# Substitutions in a minibinder against bacterial NAD(+) diphosphatase

Target, NAD(+) diphosphatase: MQNLREALSQAVDEVEFAALSRKAQLARWQQQAQFCHCCASPLRRHAQEEIARECTGCGHVHYPPVSPCIIVLITKGDQCLLAHAANFAPGRYSTLAGFIEPGETAEQAVAREVREEVGIEVTNIRYFKSQSWPFPHSLMLGFFAEYAGGDLQPDGVEILAADWFSADKLPSLPPAFAISGQLIEHFLSGRLND

Starting binder: SKKYIESQLKYIKEMAKELFPNKKELFELFEKIRKEVRESGSLEKFDEFQDLMNKLLFFYFLFGDFDEEAVKKELQEMLDKVQ

Folding the sequences together gives this model.
């Protein structure tokens, strides 16, 4: 499975990336989906739906999970907000991310995560693109947002540090094959062209 | 049920081999947690353990590394929670 990250980093386009991600997620699903969480009876392949598994005891149908997660690059003029999460190796910074909770829109989750993790308000929340992230089964929904107020206060639990960075003073960044890297690259490309 | 938890803990062990290759101390902490969750039979403790492992997978594969002391702290906190 270390080979999966390397293969994703070397994918020639989004079609190949998606195919690698699907294959990995479905293979993991088959290994994981052995017994029903409702009644503990064995699962079997569903007769009509290839990706589904059916409980041999209660008949409940189980589907592969896909967890929706927002990821956001916050901008303030020519600067962007990057954060150091608690388990990042020293010097590693990335965009903010968090899972969408039941009942939320993606934009509401962006505002909530930003407020919870770094204590600021944002406006002009806008979709960039999404990415399948098979570690283990996330759907990343990428956004830009603009700083709208508040003092930057990392929560000290999930986020240990957060700062405003400009193109000439960047920390160690996430890789370009990941959506966090693509968000940052897109922002920097616009700044360089201005 | 115990049968479901047992099968899922086998799967989580495979995840740990990807996260902690040649990381003996981290793997030993992980195995202690896995043992406690198995003995408890608690779906709640299992769900919390699974969430932690999924989170670690998510971030590890972003950069291909992590802060080992920070991860050790998280594993120790989980162990304390499940005991």
């Amino acid at each position: 499975m270390q080979n999966l990250r390397e293969a994703l980093s070397q994918a020639v386009d989004e079609v190949e990336f998606a195919a690698l991600s699907r294959k990995a997620q479905l293979a993991r699903w088959q290994q994981q989906a052995q017994f029903c969480h409702c009644c503990a009876s064995p699962l079997r392949r569903h007769a009509q739906e290839e990706i589904a598994r059916e409980c041999t005891g209660c008949g409940h149908v189980h589907y592969p999970p896909v967890s929706p997660c927002i990821i956001v690059l916050i901008t303030k003029g020519d600067q962007c907000l990057l954060a150091h999460a608690a388990n990042f190796a020293p010097g590693r910074y990335s965009t903010l991310a968090g899972f969408i909770e039941p009942g939320e829109t993606a934009e509401q989750a962006v505002a909530r995560e930003v407020r919870e993790e770094v204590g600021i308000e944002v406006t002009n929340i806008r979709y960039f693109k999404s990415q399948s992230w098979p570690f283990p089964h996330s759907l990343m929904l990428g956004f830009f947002a603009e700083y709208a107020g508040g003092d930057l206060q990392p929560d000290g639990v999930e986020i240990l540090a957060a700062d405003w960075f400009s193109a000439d003073k960047l920390p160690s960044l996430p890789p370009a094959f990941a959506i966090s890297g693509q968000l940052i690259e897109h922002f920097l490309s616009g700044r360089l062209n201005d | 049920s115990k049968k479901y938890i047992e099968s899922q803990l086998k799967y989580i062990k495979e995840m740990a081999k990807e996260l902690f290759p040649n990381k003996k101390e981290l793997f030993e902490l992980f195995e202690k947690i896995r043992k406690e969750v198995r003995e408890s039979g608690s779906l709640e403790k299992f769900d919390e353990f699974q969430d932690l492992m999924n989170k670690l997978l998510f971030f590890y594969f972003l950069f291909g590394d992590f802060d080992e002391e920070a991860v050790k702290k998280e594993l120790q906190e989980m162990l304390d929670k499940v005991q």

All structures and binding effects here are a model's educated guesses, computed rather than measured.

## Trial 1: E74→D

E74→D, in the binder's fourth helix, caused a large predicted loss. The glutamate had hydrogen-bonded to target N87, whereas the variant could not be docked reliably. Aspartate keeps the charge but is one carbon shorter, so reach may have mattered, though this hardly explains so severe an effect.

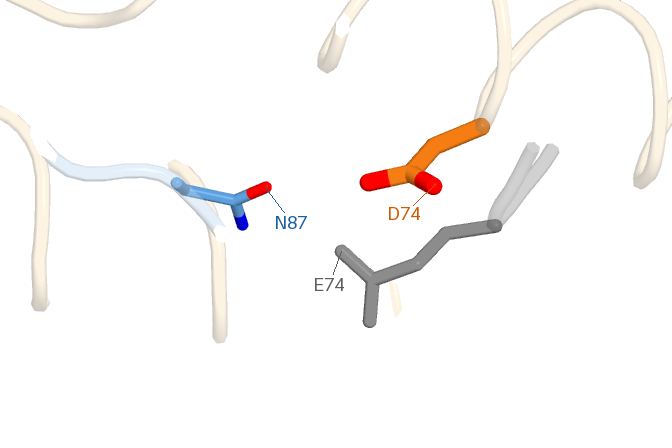
Binder E74→D near target N87, with the old side chain in gray, the new one in orange and target residues in blue. In every panel, a dashed line is a polar contact in that particular model; the description keeps to bonds found in a majority of the models.

## Trial 2: Q50→L + N54→R

With Q50→L + N54→R in the third helix, predicted binding was weaker. Binder Q50 had grazed target Q32, and leucine made no lasting contact. Arginine lay against target P136, as asparagine had. Added contacts, from binder L57 to target M1 and binder D67 to target N87, did not compensate. Neither substitution could be blamed individually, and the starting design stayed.

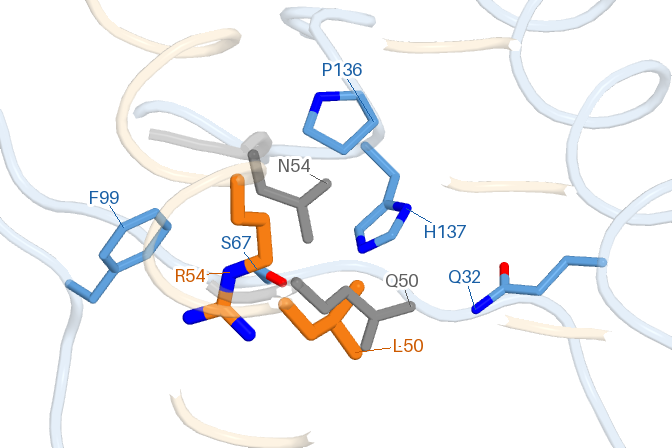
Binder Q50→L + N54→R with target Q32, P136 and H137.

## Trial 3: S7→N

S7→N, in the first helix, was predicted to be tolerated. Serine had rested against target F35. The longer asparagine kept that contact, touched target Q34 and hydrogen-bonded to the backbone of target Q32. These additions brought no net benefit, perhaps because exposed polar groups bond about as well to water, and serine was retained.

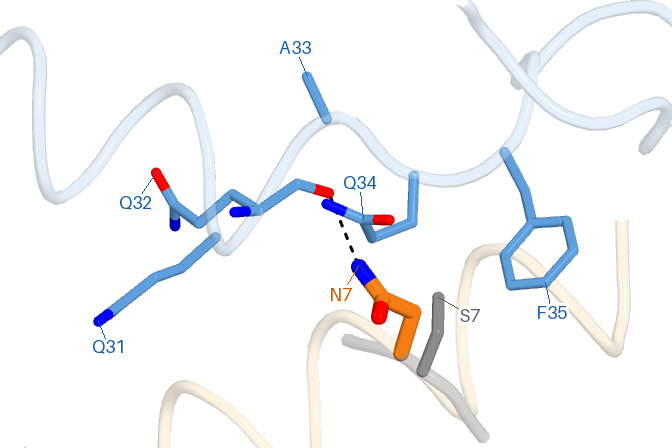
Binder S7→N beside target Q32, Q34 and F35.

## Trial 4: G64→R

G64→R, in the loop after the third helix, produced a predicted gain. Glycine had only brushed target R5. Arginine lay along R5 and formed a salt bridge with target E6, which plausibly outweighed the repulsion between the arginines. Binder L57 also reached target M1, and binder L62 met target P175. This became the best design so far.

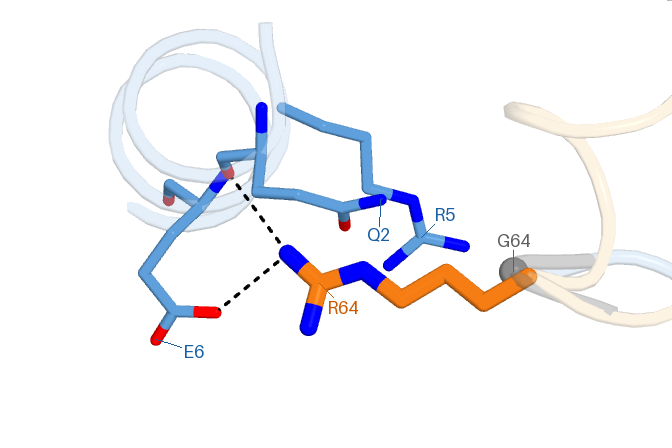
Binder G64→R with target Q2, R5 and E6.

## Trial 5: F63→M + R64→G

The modelled interaction became weaker with F63→M + R64→G. At the end of the third helix, binder F63 had nestled among target F88, R92, L173 and P174. Methionine lost L173, although its backbone bonded to R92. Restoring glycine removed the salt bridge to target E6, and binder F58 lost its backbone hydrogen bonds to target W133 and F135. Undoing the earlier gain could itself explain the decline, leaving methionine's share unclear. The pair was discarded.

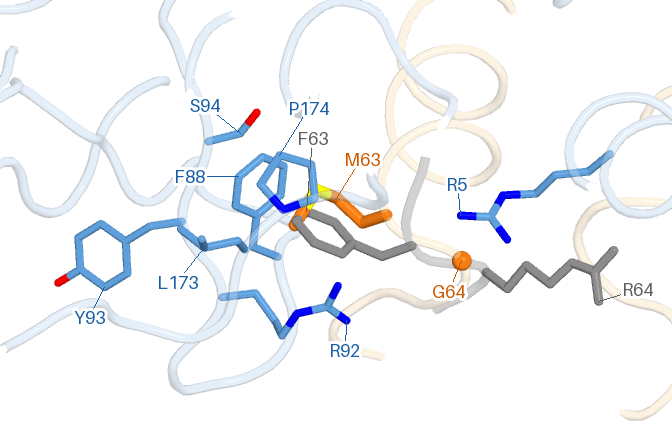
Binder F63→M + R64→G with target R5, F88, R92, L173 and P174.

## Trial 6: Q8→T

Q8→T, in the first helix, had a negative predicted effect. Glutamine had hydrogen-bonded to the backbone of target Q32, which threonine scarcely reached. Threonine is also polar, but it was probably too short to span the gap, and its branched side chain suits a helix less well. Q8 was kept.

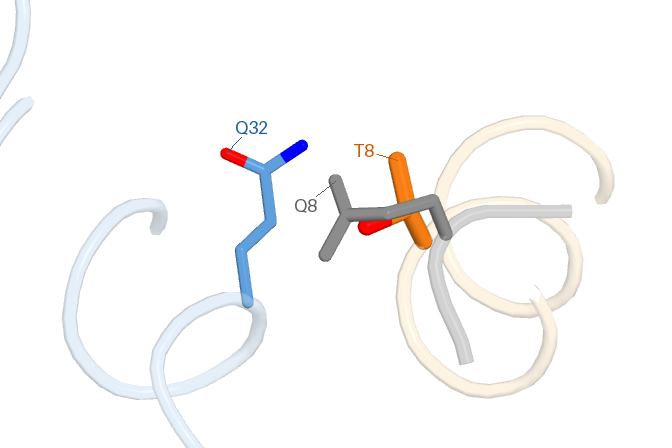
Binder Q8→T opposite target Q32.

## Trial 7: E74→Q

E74→Q left predicted binding essentially unchanged and was not adopted. In the best design so far, binder E74 only skimmed target N87, and glutamine did likewise. Together with the aspartate result, this suggested that length mattered more than charge, although the two were tested in different backgrounds.

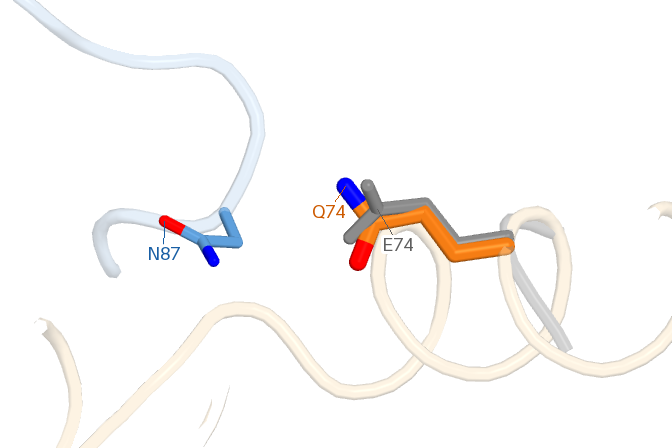
Binder E74→Q near target N87.

## Trial 8: F59→Q

F59→Q, in the third helix, was predicted to be severely damaging. The binder's phenyl ring had leaned on target F88, and with glutamine no dependable complex emerged. A long, flexible amide may have been a poor partner for that aromatic surface, but there was no trustworthy structure to confirm this. The substitution was dropped.

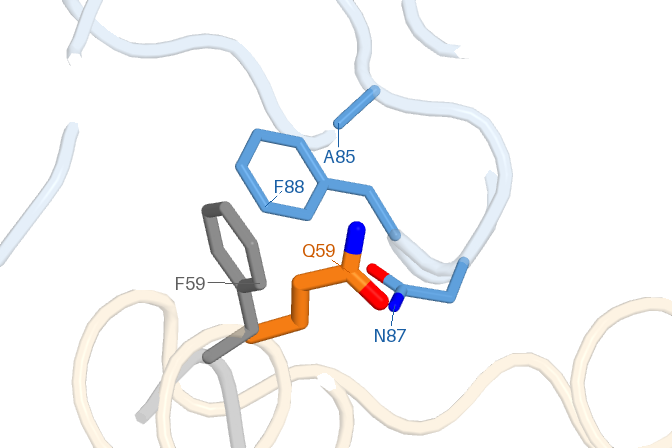
Binder F59→Q, laid onto the earlier design's pose, with target N87 and F88.

## Trial 9: Q50→P

Predicted binding was far weaker after Q50→P. Binder Q50 had no persistent target contact to lose, yet the variant's placement became uncertain. Proline lacks the backbone hydrogen that a helix needs for bonding, so it probably distorted the third helix, which carried much of the interface. Glutamine stayed.

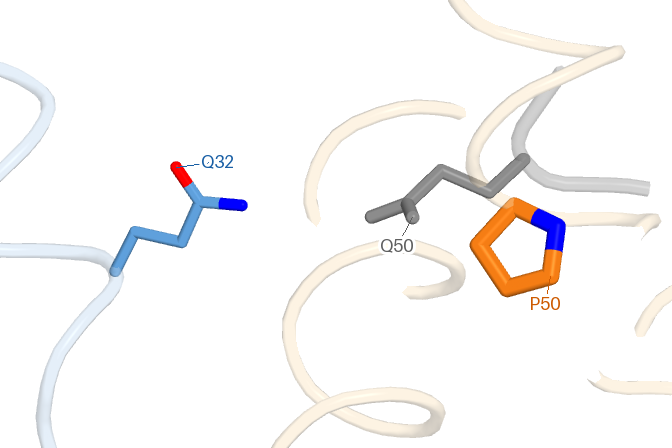
Binder Q50→P, laid onto the earlier design's pose, near target Q32.

## Trial 10: R64→Q

R64→Q led to a large predicted loss and was rejected. Arginine had lain against target R5 and paired with target E6, whereas the glutamine variant found no convincing binding mode. A neutral amide cannot form that salt bridge, but neither could the original glycine, which had docked. Perhaps glutamine offered neither arginine's charge nor glycine's backbone freedom in this loop.

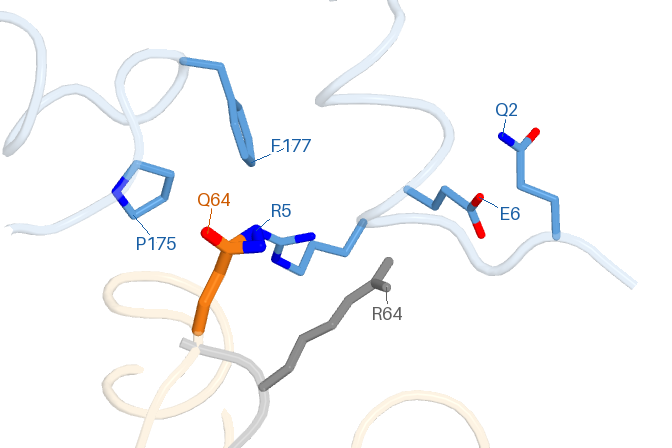
Binder R64→Q with target R5, E6 and P175.

## Trial 11: F59→T + D67→N

F59→T + D67→N made the modelled interaction stronger. Threonine kept the contact with target F88, while also touching and hydrogen-bonding to target N87. In the binder's loop, asparagine preserved aspartate's backbone bond to N87 and added packing against it.

Elsewhere, binder Y11 gained a hydrogen bond to target R28 and binder Y60 met target Q2, while binder F58 gave up its backbone bonds to target W133 and F135. A closer fit around N87 may explain the gain, though neither substitution was tested alone. Position 59 evidently did not require a ring, and compact threonine may have fitted where glutamine could not. Both substitutions joined R64 in the best design so far.

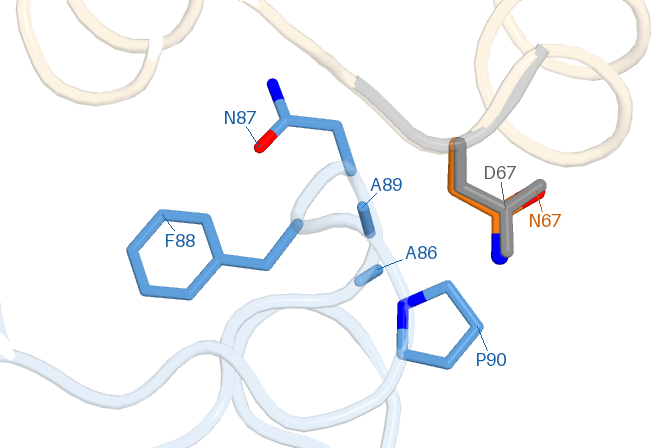
Binder D67→N beside target A86, N87 and F88.

## Trial 12: K3→P + E36→A

K3→P + E36→A was predicted to be neutral and was not carried forward. Proline kept lysine's contact with target F35 and also touched target A40. Unlike position 50, position 3 lay at the start of a helix, where proline is more easily accommodated. Position 36, in the second helix, stayed clear of the target with either residue.

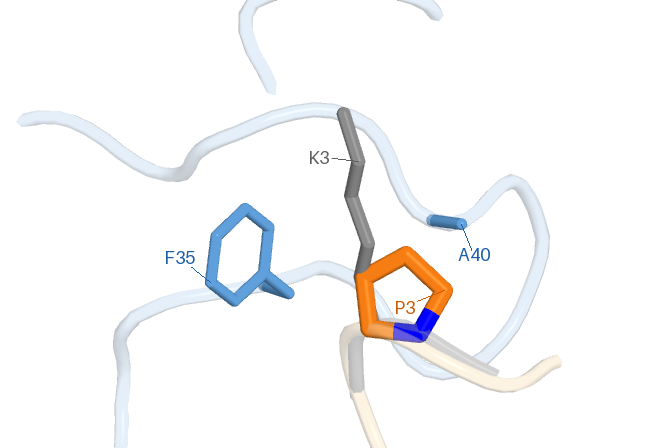
Binder K3→P with target F35 and A40.

## Trial 13: E14→S

E14→S, in the first helix, made no appreciable difference to predicted binding. Neither side chain engaged the target consistently, so the charge there seemed dispensable. The best design so far kept its glutamate.

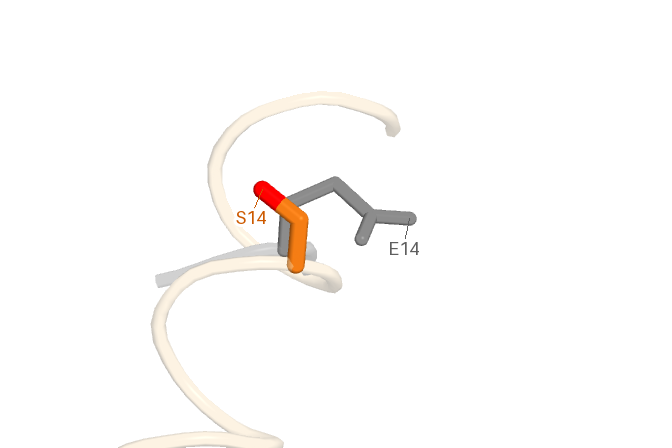
Binder E14→S, with no target residue close enough to be drawn.

## Trial 14: S1→M + F61→G

The predicted effect of S1→M + F61→G was negligible. At the binder's amino terminus, methionine exchanged a glancing contact with target A40 for packing against target H37. In the third helix, glycine gave up the ring's contacts with target M1, Q2, R5 and F135 but kept the backbone hydrogen bond to R5. Binder Y60 lost target Q2, while binder L56 met target N87. Gains might have offset losses, or the ring might have contributed little. The pair was not kept.

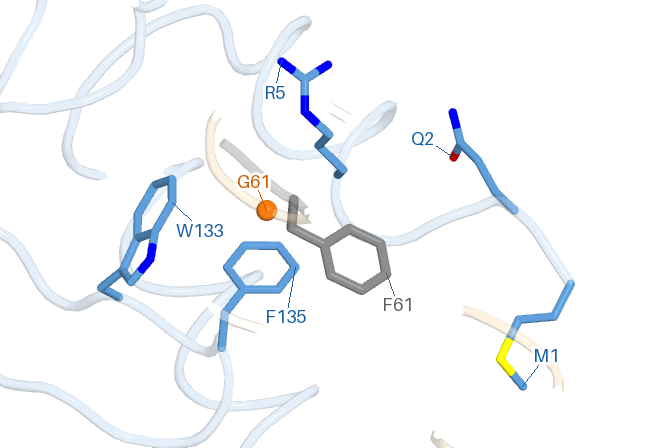
Binder F61→G with target M1, Q2, R5 and F135.

## Trial 15: F63→M

F63→M alone was predicted to be damaging. Methionine touched target F88, R92 and P174 just as phenylalanine had, so the contacts did not explain the loss. A flat, rigid ring presumably fitted that patch better than a flexible chain. F63 was retained.

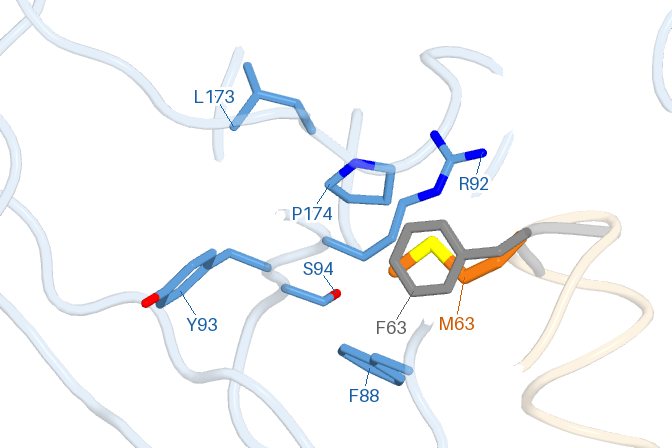
Binder F63→M among target F88, R92 and P174.

## Trial 16: F61→G

F61→G alone was predicted to be tolerated, without a gain that would justify keeping it. Again the ring's packing and binder Y60's contacts with target Q2 vanished, while the backbone bond to target R5 survived. Methionine at position 1 had therefore not been needed as compensation. Despite its extensive contacts, the ring apparently added little.

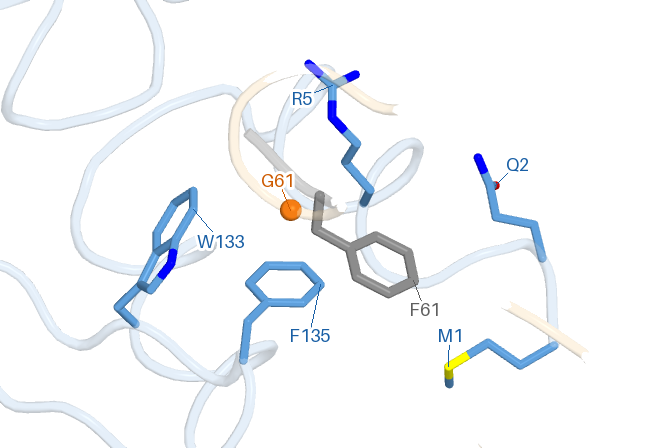
Binder F61→G beside target M1, Q2, R5 and F135.

## The resulting design

The best design overall came from trial 11 and carried F59→T + G64→R + D67→N. Its interface was modelled with confidence, and its predicted binding was stronger than the starting design's.

Final binder: SKKYIESQLKYIKEMAKELFPNKKELFELFEKIRKEVRESGSLEKFDEFQDLMNKLLFTYFLFRDFNEEAVKKELQEMLDKVQ

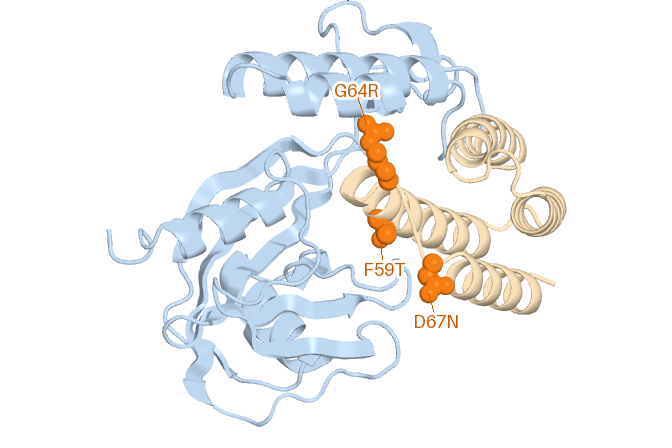
The whole final complex, with the target in pale blue, the binder in pale orange and side chains that differ from the start as orange spheres.

## What the target wants from a binder

The predictions favored an interface centered on the binder's third helix and following loop. Position 63 preferred an aromatic ring against target F88, R92 and P174. Threonine at 59 and asparagine at 67, taken together, suited target N87 and F88. Position 64 favored arginine beside target R5 and E6, although its salt bridge was absent from the final model. In the first helix, position 8 favored glutamine, long enough to hydrogen-bond to target Q32.

Other contacts persisted but were never tested by substitution. Binder L57, F58 and L62 covered the nonpolar target residues W133, F135, M140 and P174, binder D65 paired with target R92, and binder Y4 and Y11 lay against target H37 and R28, respectively.

Binder positions 3, 7, 14, 36 and 61 accepted the replacements tried, as did position 1. The predictions argued against proline at 50, glutamine at 59 or 64, methionine at 63, shorter side chains at 8 or 74, and the combination Q50→L + N54→R.